Engineer: The target is a short chain dehydrogenase from Bacteroidota, possibly just one domain of it: MIGGIEETVKDEVQASFDLNVFALLSVTRAVLPHMRKAMSGHIFNVSSAFGLISGADWGIYCATKFAVEGLSEALAQEVKPFHMHVTILEPGYFRTNFLTSGSVAVSANPVEAYTEIAELKRKHLTEIDGTQPGDPVKAARVIIATAALAEPPLRLLLGSDAVGYAKYKVSMLEESIKSNERISFSTDFD

The starting binder is: RPRDIVGIVLLSAGRSTDGPFDLDDDDDDEDLLIVALQNPDDPNLVDLDIYNLDTGEFKRTESMRI

Co-folded model of the target and the binder:
């Protein structure tokens, strides 16, 4: 889903969450009793590098992927006593729809004042196809190798672009923490 | 009509048949790979493509309600 936050109406938001969050939750709830009884298993939840950092014109899509990040972190802690693993797949752009949405819905209610957002939509719809760096065959091999690890990672970034976005978010959070530390502590009781 | 992957699940053999979706008794003696995909025709469904994990052989597709 492409659209500014003001441009994305309730039904469009609901549809994005149904596809990206609620479908995943339903599958997770369906498989957990089986895995828990078996005391084994591995869940790979498909998030995105945009589950770690958001961007203009992608706010609702990113919000759904942030939700996958939060749900998966909690689930990983909950299932650890049952010898189950959770890995969050965080792909960048791939040359197929394998781990990223290739079909792009555009919000139906544009707001003319957002001229820069309109250009971002145009650029994405006309320029990105066929230039994505990710190789889905290589991604599949990495997933299989991760499944064979005795201690699989919670997070698995896929692609150099995904790593770059994650590093940038880390630096933004570190700077915010340092810059506002006095203010942040000022609300504690004496 | 592409089906976007939402998740991948590895299940070990020896599972209960009491779960919220119907795994056949034949599935109980196999390790399974389940690929969960968005259903392109019905947004209230998610598709499960089920494979034998050891051989990679496709077994079936099942759909479940969100």
């Amino acid at each position: 889903m492409i659209g500014g936050i003001e441009e994305t109406v309730k039904d469009e938001v609901q549809a994005s969450f149904d596809l990206n969050v609620f479908a995943l939750l339903s599958v997770t709830r369906a498989v957990l009793p089986h895995m828990r009884k078996a005391m084994s298993g591995h869940i790979f939840n498909v998030s995105s590098a945009f589950g770690l950092i958001s961007g203009a014109d992608w706010g609702i899509y990113c919000a759904t992927k942030f939700a996958v990040e939060g749900l998966s972190e909690a689930l990983a802690q909950e299932v650890k006593p049952f010898h189950m693993h959770v890995t969050i797949l965080e792909p960048g752009y791939f040359r197929t729809n394998f781990l990223t949405s290739g079909s792009v819905a555009v919000s139906a209610n544009p707001v003319e004042a957002y001229t820069e957002i309109a250009e971002l939509k145009r650029k994405h719809l006309t320029e990105i196809d066929g230039t994505q760096p990710g190789d889905p065959v290589k991604a599949a091999r990495v997933i299989i190798a991760t499944a064979a690890l005795a201690e699989p990672p919670l997070r698995l970034l896929l692609g150099s672009d995904a790593v770059g976005y994650a590093k940038y978010k880390v630096s933004m959070l570190e700077e915010s923490i340092k810059s506002n530390e006095r203010i942040s502590f000022s609300t504690d009781f004496d | 009509r592409p089906r976007d992957i939402v998740g991948i699940v590895l299940l070990s053999a020896g599972r209960s048949t009491d779960g919220p979706f119907d795994l056949d008794d034949d599935d109980d003696d196999e390790d399974l790979l389940i690929v969960a995909l968005q259903n392109p025709d019905d947004p209230n469904l998610v598709d499960l493509d089920i494979y034998n994990l050891d051989t990679g052989e496709f077994k079936r597709t099942e759909s479940m309600r969100i």

Analyst: Every structure and outcome here is a model's prediction, untested by experiment.

Engineer: What happens with L to Y at binder position 48?

Analyst: It is predicted to bind far more weakly. L48, in the binder's third strand, rests against V27 on a target helix, and with tyrosine the model finds no reliable placement for the binder. The larger, polar-tipped ring probably does not fit where leucine does.

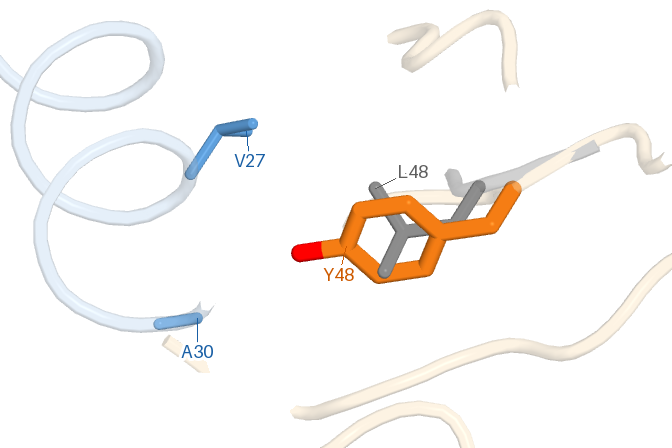
L to Y at position 48 beside target V27 and A30, with the old side chain gray, the new one orange and target residues blue. These views use one predicted model apiece and draw its polar contacts as dashes; the discussion ignores those that don't recur across predictions.

Engineer: And Q to E at position 38, with I to K at 66?

Analyst: That pair is inferior by the score. In the second strand, Q38 hydrogen-bonds to target N20 and the backbone of L19; glutamate keeps only side-chain contact with L19. At the binder's C-terminus, isoleucine lies against target F22 and A23, whereas lysine trades F22 for D18. Binder I8 also loses target F44. Lost hydrogen bonds or lost nonpolar contact could be responsible.

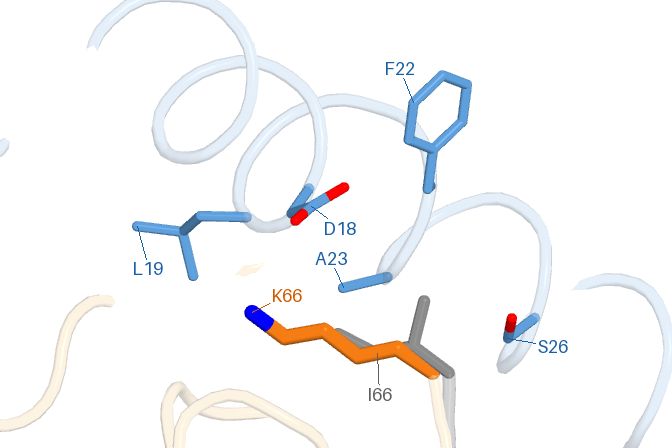
I to K at position 66, with target D18, F22 and A23.

Engineer: What about R to A at 15, A to S at 36 and I to G at 66?

Analyst: Predicted binding is weaker. Loop residue 15 still touches target H34 and adds a backbone hydrogen bond to it, and strand residue 36 still meets target V27. Glycine 66 makes a backbone hydrogen bond to target S26 but gives up F22 and A23. Uncovering that nonpolar patch is a plausible cost, though the three mutations cannot be separated.

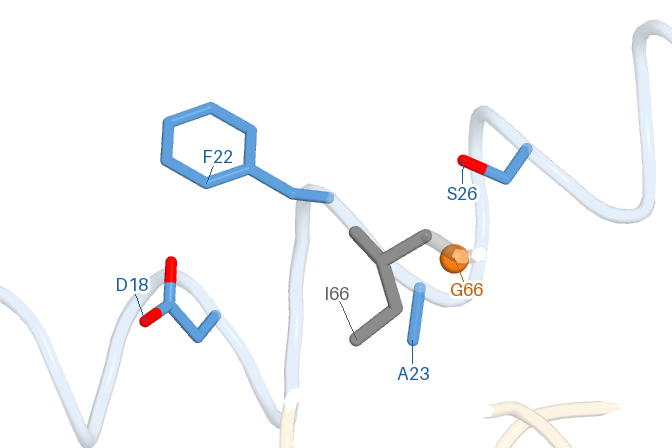
I to G at position 66, with target F22, A23 and S26.

Engineer: Next is I to L at 5, P to D at 20 and L to Y at 48.

Analyst: This variant is inferior by the score, and its placement is uncertain. In the parent sequence, loop residues I5 and P20 meet target F98 and the A30 and P33 pair, respectively. Tyrosine 48 is harmful alone and may suffice to explain the result, so we learn little about the other two.

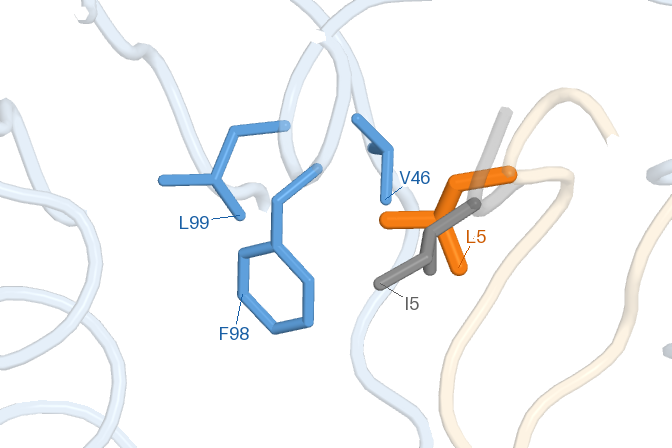
I to L at position 5, with target V46, F98 and L99.

Engineer: How does L to A at 23 fare?

Analyst: The score is about the same. Neither side chain at this loop position touches the target consistently, which may be why trimming it matters little. Binder V9 picks up target I43, but the parent sequence stays.

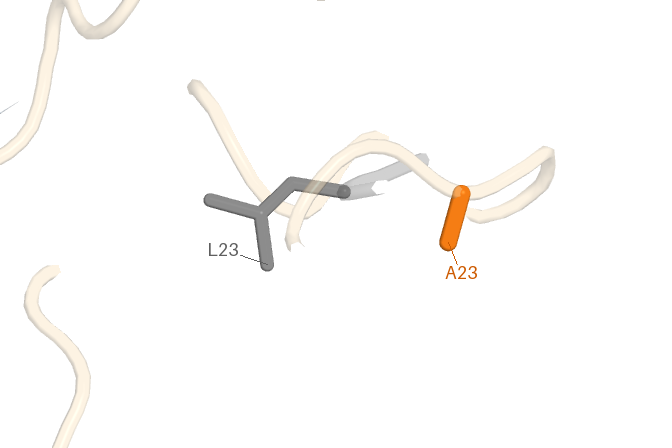
L to A at position 23, with the old binder overlaid on the new pose and no target residue near enough to draw.

Engineer: What about L to I at 10, with Q to E at 38?

Analyst: Together they are predicted to bind more tightly, and become the parent sequence. Position 10 lies in the first strand, which pairs with a target strand. Isoleucine keeps the backbone hydrogen bonding to target H42 but loses leucine's side-chain contacts with H42 and F44. Being beta-branched, it may favor the strand shape. E38 again lacks glutamine's hydrogen bonds, while binder D4 and V6 gain target L19, and V9 gains I43. So glutamate 38 is tolerable here, which casts suspicion on lysine 66 in the earlier pair.

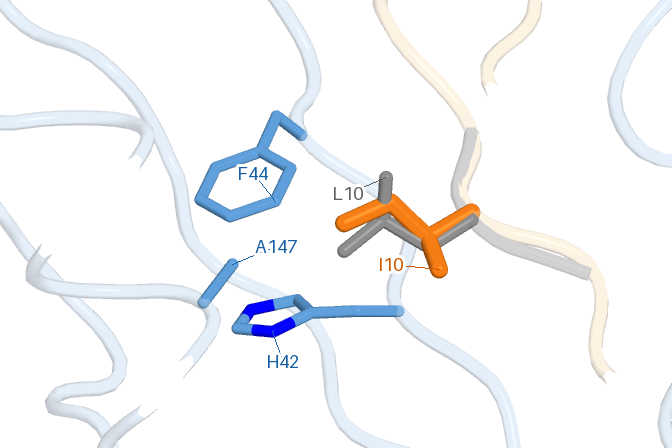
L to I at position 10, with target H42, F44 and A147.

Engineer: Now A to P at 13, G to P at 14 and G to S at 19?

Analyst: This step is superior by the score, and all three carry forward. Loop positions 13 and 14 previously make no lasting contact; now P13 grazes target A38, and P14 rests on target K37 and A38. Binder S19, where glycine only brushed target H34, lies against P33 and H34 and hydrogen-bonds to H34 and the A30 backbone. Neighboring binder residues gain contacts on this helix, although S12 loses its hydrogen bond to target S40 and V9 loses I43. The prolines may stiffen the loop while serine anchors it, but the credit is shared.

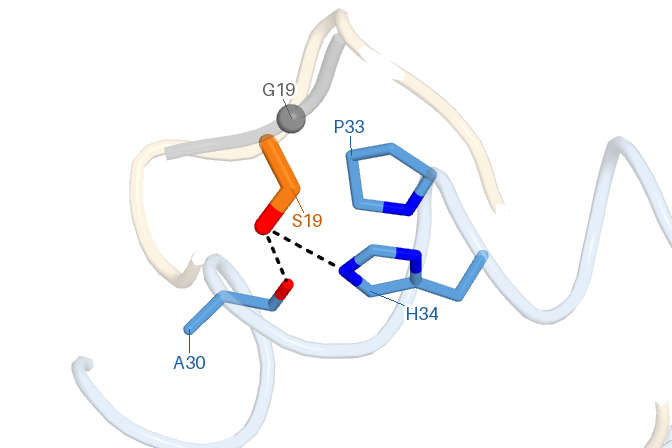
G to S at position 19, with target A30, P33 and H34.

Engineer: And S to A at 16, in that loop?

Analyst: Predicted binding is essentially unchanged, so serine stays. Alanine keeps target P33 and H34, including the backbone hydrogen bond to H34, but loses K37. Binder R15 and P20 also lose their links to target K37 and A30. The hydroxyl seems dispensable, perhaps because the hydrogen bond here comes from the backbone.

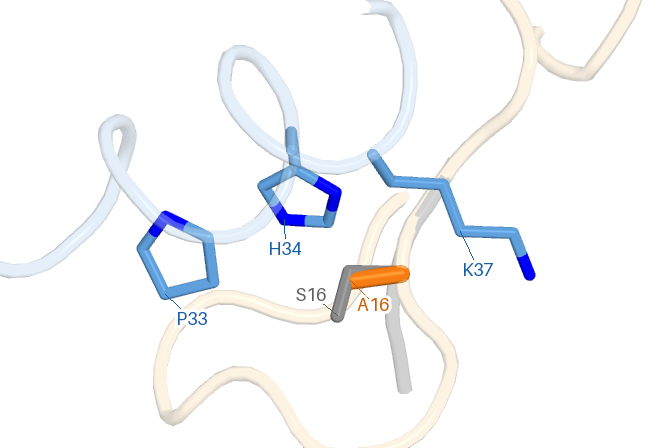
S to A at position 16, with target P33, H34 and K37.

Engineer: What do V to T at 6, G to Y at 7 and M to T at 64 do?

Analyst: Much weaker binding is predicted, with no trustworthy pose. In the parent's first strand, V6 touches target L19 and L24 and pairs with the target's V46 backbone, while G7 skims F44 and V46. M64, in the fourth strand, covers target S26, V27 and A30. The threonines bring hydroxyls to largely nonpolar sites, and tyrosine may crowd the interface; any of them could be responsible.

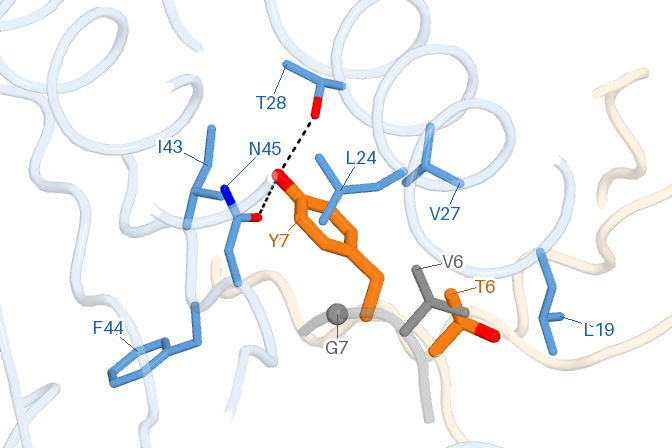
V to T at position 6 and G to Y at 7, with target L19, L24, V27 and F44.

Engineer: What about G to Q at 7 alone?

Analyst: It is predicted to bind more tightly and joins the parent sequence. Glutamine reaches target L24, V27 and I43, and hydrogen-bonds to T28, N45 and the L24 backbone. It appears to fill space that glycine leaves empty while finding partners for its amide. That evidently outweighs the contacts lost between binder V6, L23 and A36 and target L24, H34 and V27, respectively.

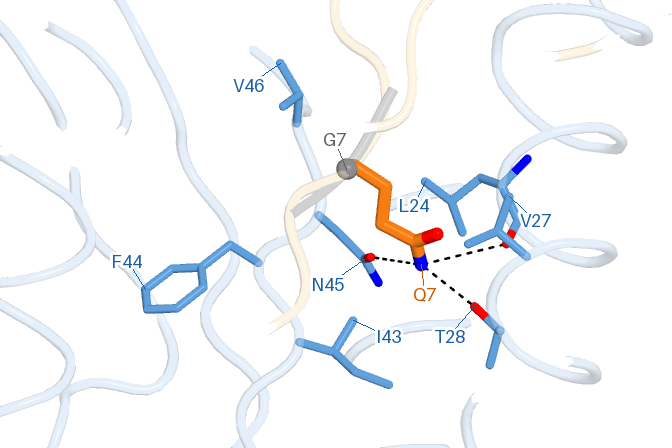
G to Q at position 7, with target L24, V27, T28, I43 and N45.

Engineer: Then P to G at 13, with M to V at 64?

Analyst: By the score, that is inferior. Residue 13 merely shifts its faint contact from target A38 to S40, though glycine may loosen the loop. Valine 64 keeps target S26 but loses V27 and A30, suggesting that methionine's reach matters.

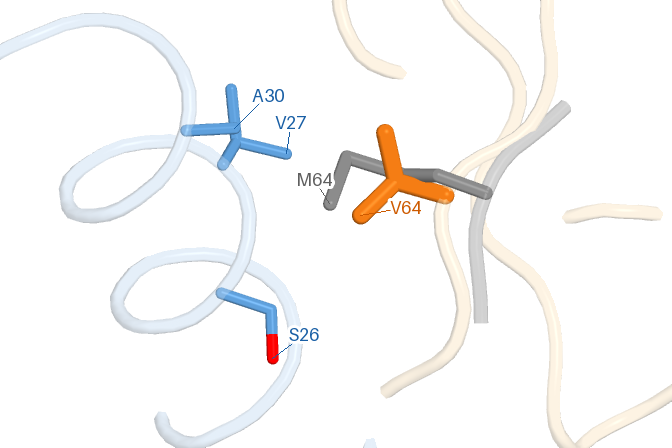
M to V at position 64, with target S26, V27 and A30.

Engineer: And I to V at 5, with V to T at binder position 46?

Analyst: The pair is predicted to bind more weakly. Residue 5 only grazes the target's V46 either way. The binder's own V46, in the third strand, sits against target A23 and V27, and threonine hardly reaches them. Binder V6 swaps target L19 for L24, and binder L23 regains H34. Replacing a methyl with a hydroxyl against a nonpolar surface is the likelier cost.

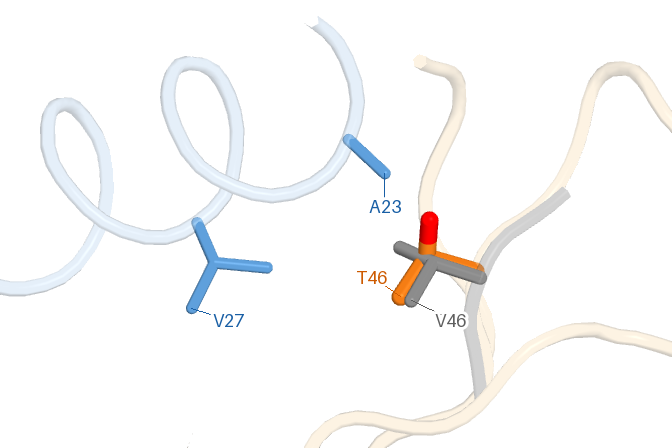
V to T at position 46, with target A23 and V27.

Engineer: What about R to Y at 15, with D to E at 49?

Analyst: They score about level with the parent sequence, and neither is kept. R15 makes a backbone hydrogen bond to target K37, while tyrosine has no persistent contact here. Position 49, in the third strand, has no regular target partner with either acid.

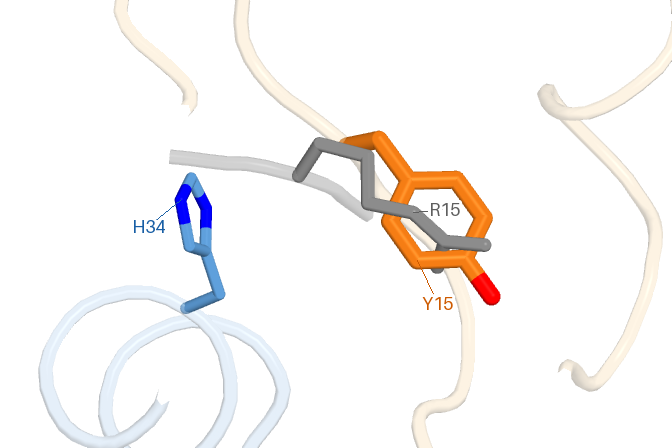
R to Y at position 15, with target H34.

Engineer: How about E to K at 38, with I to L at 66?

Analyst: The prediction is weaker binding. Lysine keeps target L19 and adds a hydrogen bond to N20, and binder D4 and I5 gain hydrogen bonds to target S101 and L99. However, leucine 66 keeps only target A23, losing D18 and F22, and binder Q7 loses L24. Those losses may outweigh the gains, though the charge reversal could also contribute.

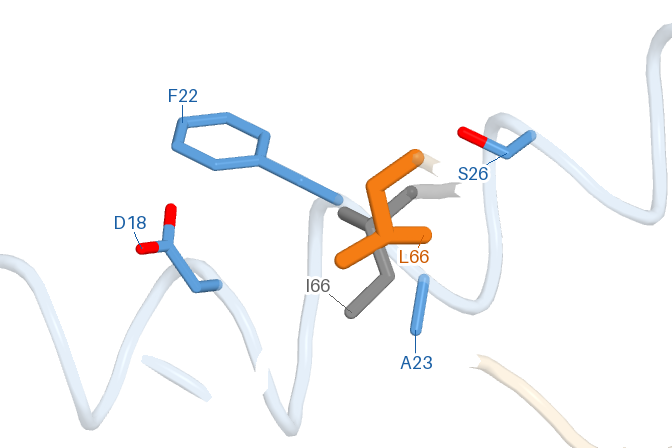
I to L at position 66, with target D18, F22 and A23.

Engineer: What does F to L at 21 do?

Analyst: It makes no real difference to the score and is not kept. This loop residue retains its backbone hydrogen bond to target H34 but loses A30. Binder L23 and A36 regain target H34 and V27, perhaps compensating.

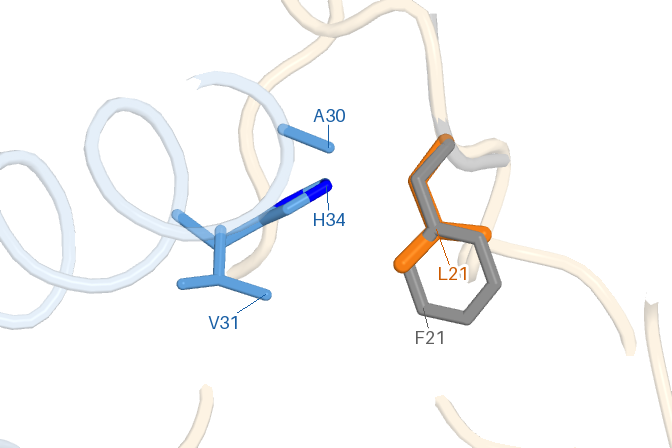
F to L at position 21, with target A30, V31 and H34.

Engineer: And R to Y at 15 together with F to L at 21?

Analyst: That combination is superior by the score, and both are kept. Tyrosine now lies against target H34 and preserves the backbone hydrogen bond to K37. Leucine holds both A30 and its hydrogen bond to H34, and binder L23 and A36 again recover their contacts. Neither mutation helps in its earlier step, so they may cooperate to seat the loop, although these modest contact changes do not fully explain the gain.

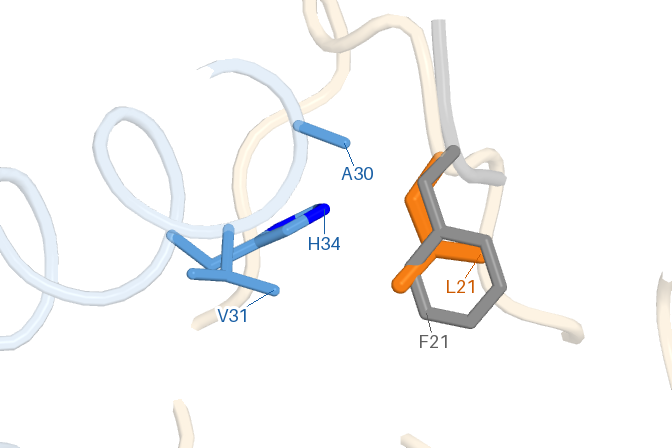
F to L at position 21, made alongside R to Y at 15, with target A30, V31 and H34.

Engineer: Which design is best overall?

Analyst: That one, which is predicted to bind far more tightly than the start, with a confidently modelled interface. It carries Q7, I10, P13, P14, Y15, S19, L21 and E38: RPRDIVQIVILSPPYSTDSPLDLDDDDDDEDLLIVALENPDDPNLVDLDIYNLDTGEFKRTESMRI

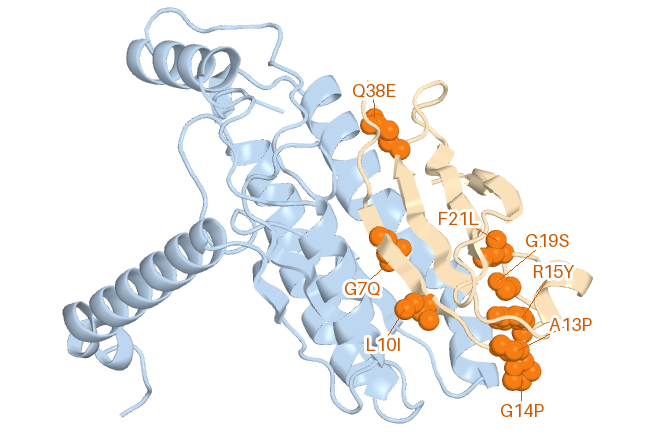
The final complex, with the target pale blue, the binder pale orange and side chains that differ from the start as orange spheres.

Engineer: So what does this target want from a binder?

Analyst: The predictions favor a strand whose residues 6, 8 and 10 pair through their backbones with target V46, F44 and H42. Glutamine at 7 is the clearest single gain, combining nonpolar contact with hydrogen bonds to target T28 and N45.

They also favor nonpolar side chains over the target helix from F22 to A30: binder V46, L48, M64 and I66. Avoid tyrosine at 48. Polar or shorter replacements at 46 and 64, and departures from isoleucine at 66, also look unfavorable, although each comes with other mutations.

Finally, they favor a loop fitted around target A30, P33, H34 and K37, with prolines at 13 and 14 alongside serine at 19, and tyrosine at 15 paired with leucine at 21. Binder positions 16 and 23 tolerate alanine in the steps that try it, and extra hydrogen bonds do not guarantee a predicted gain when nonpolar contact is lost.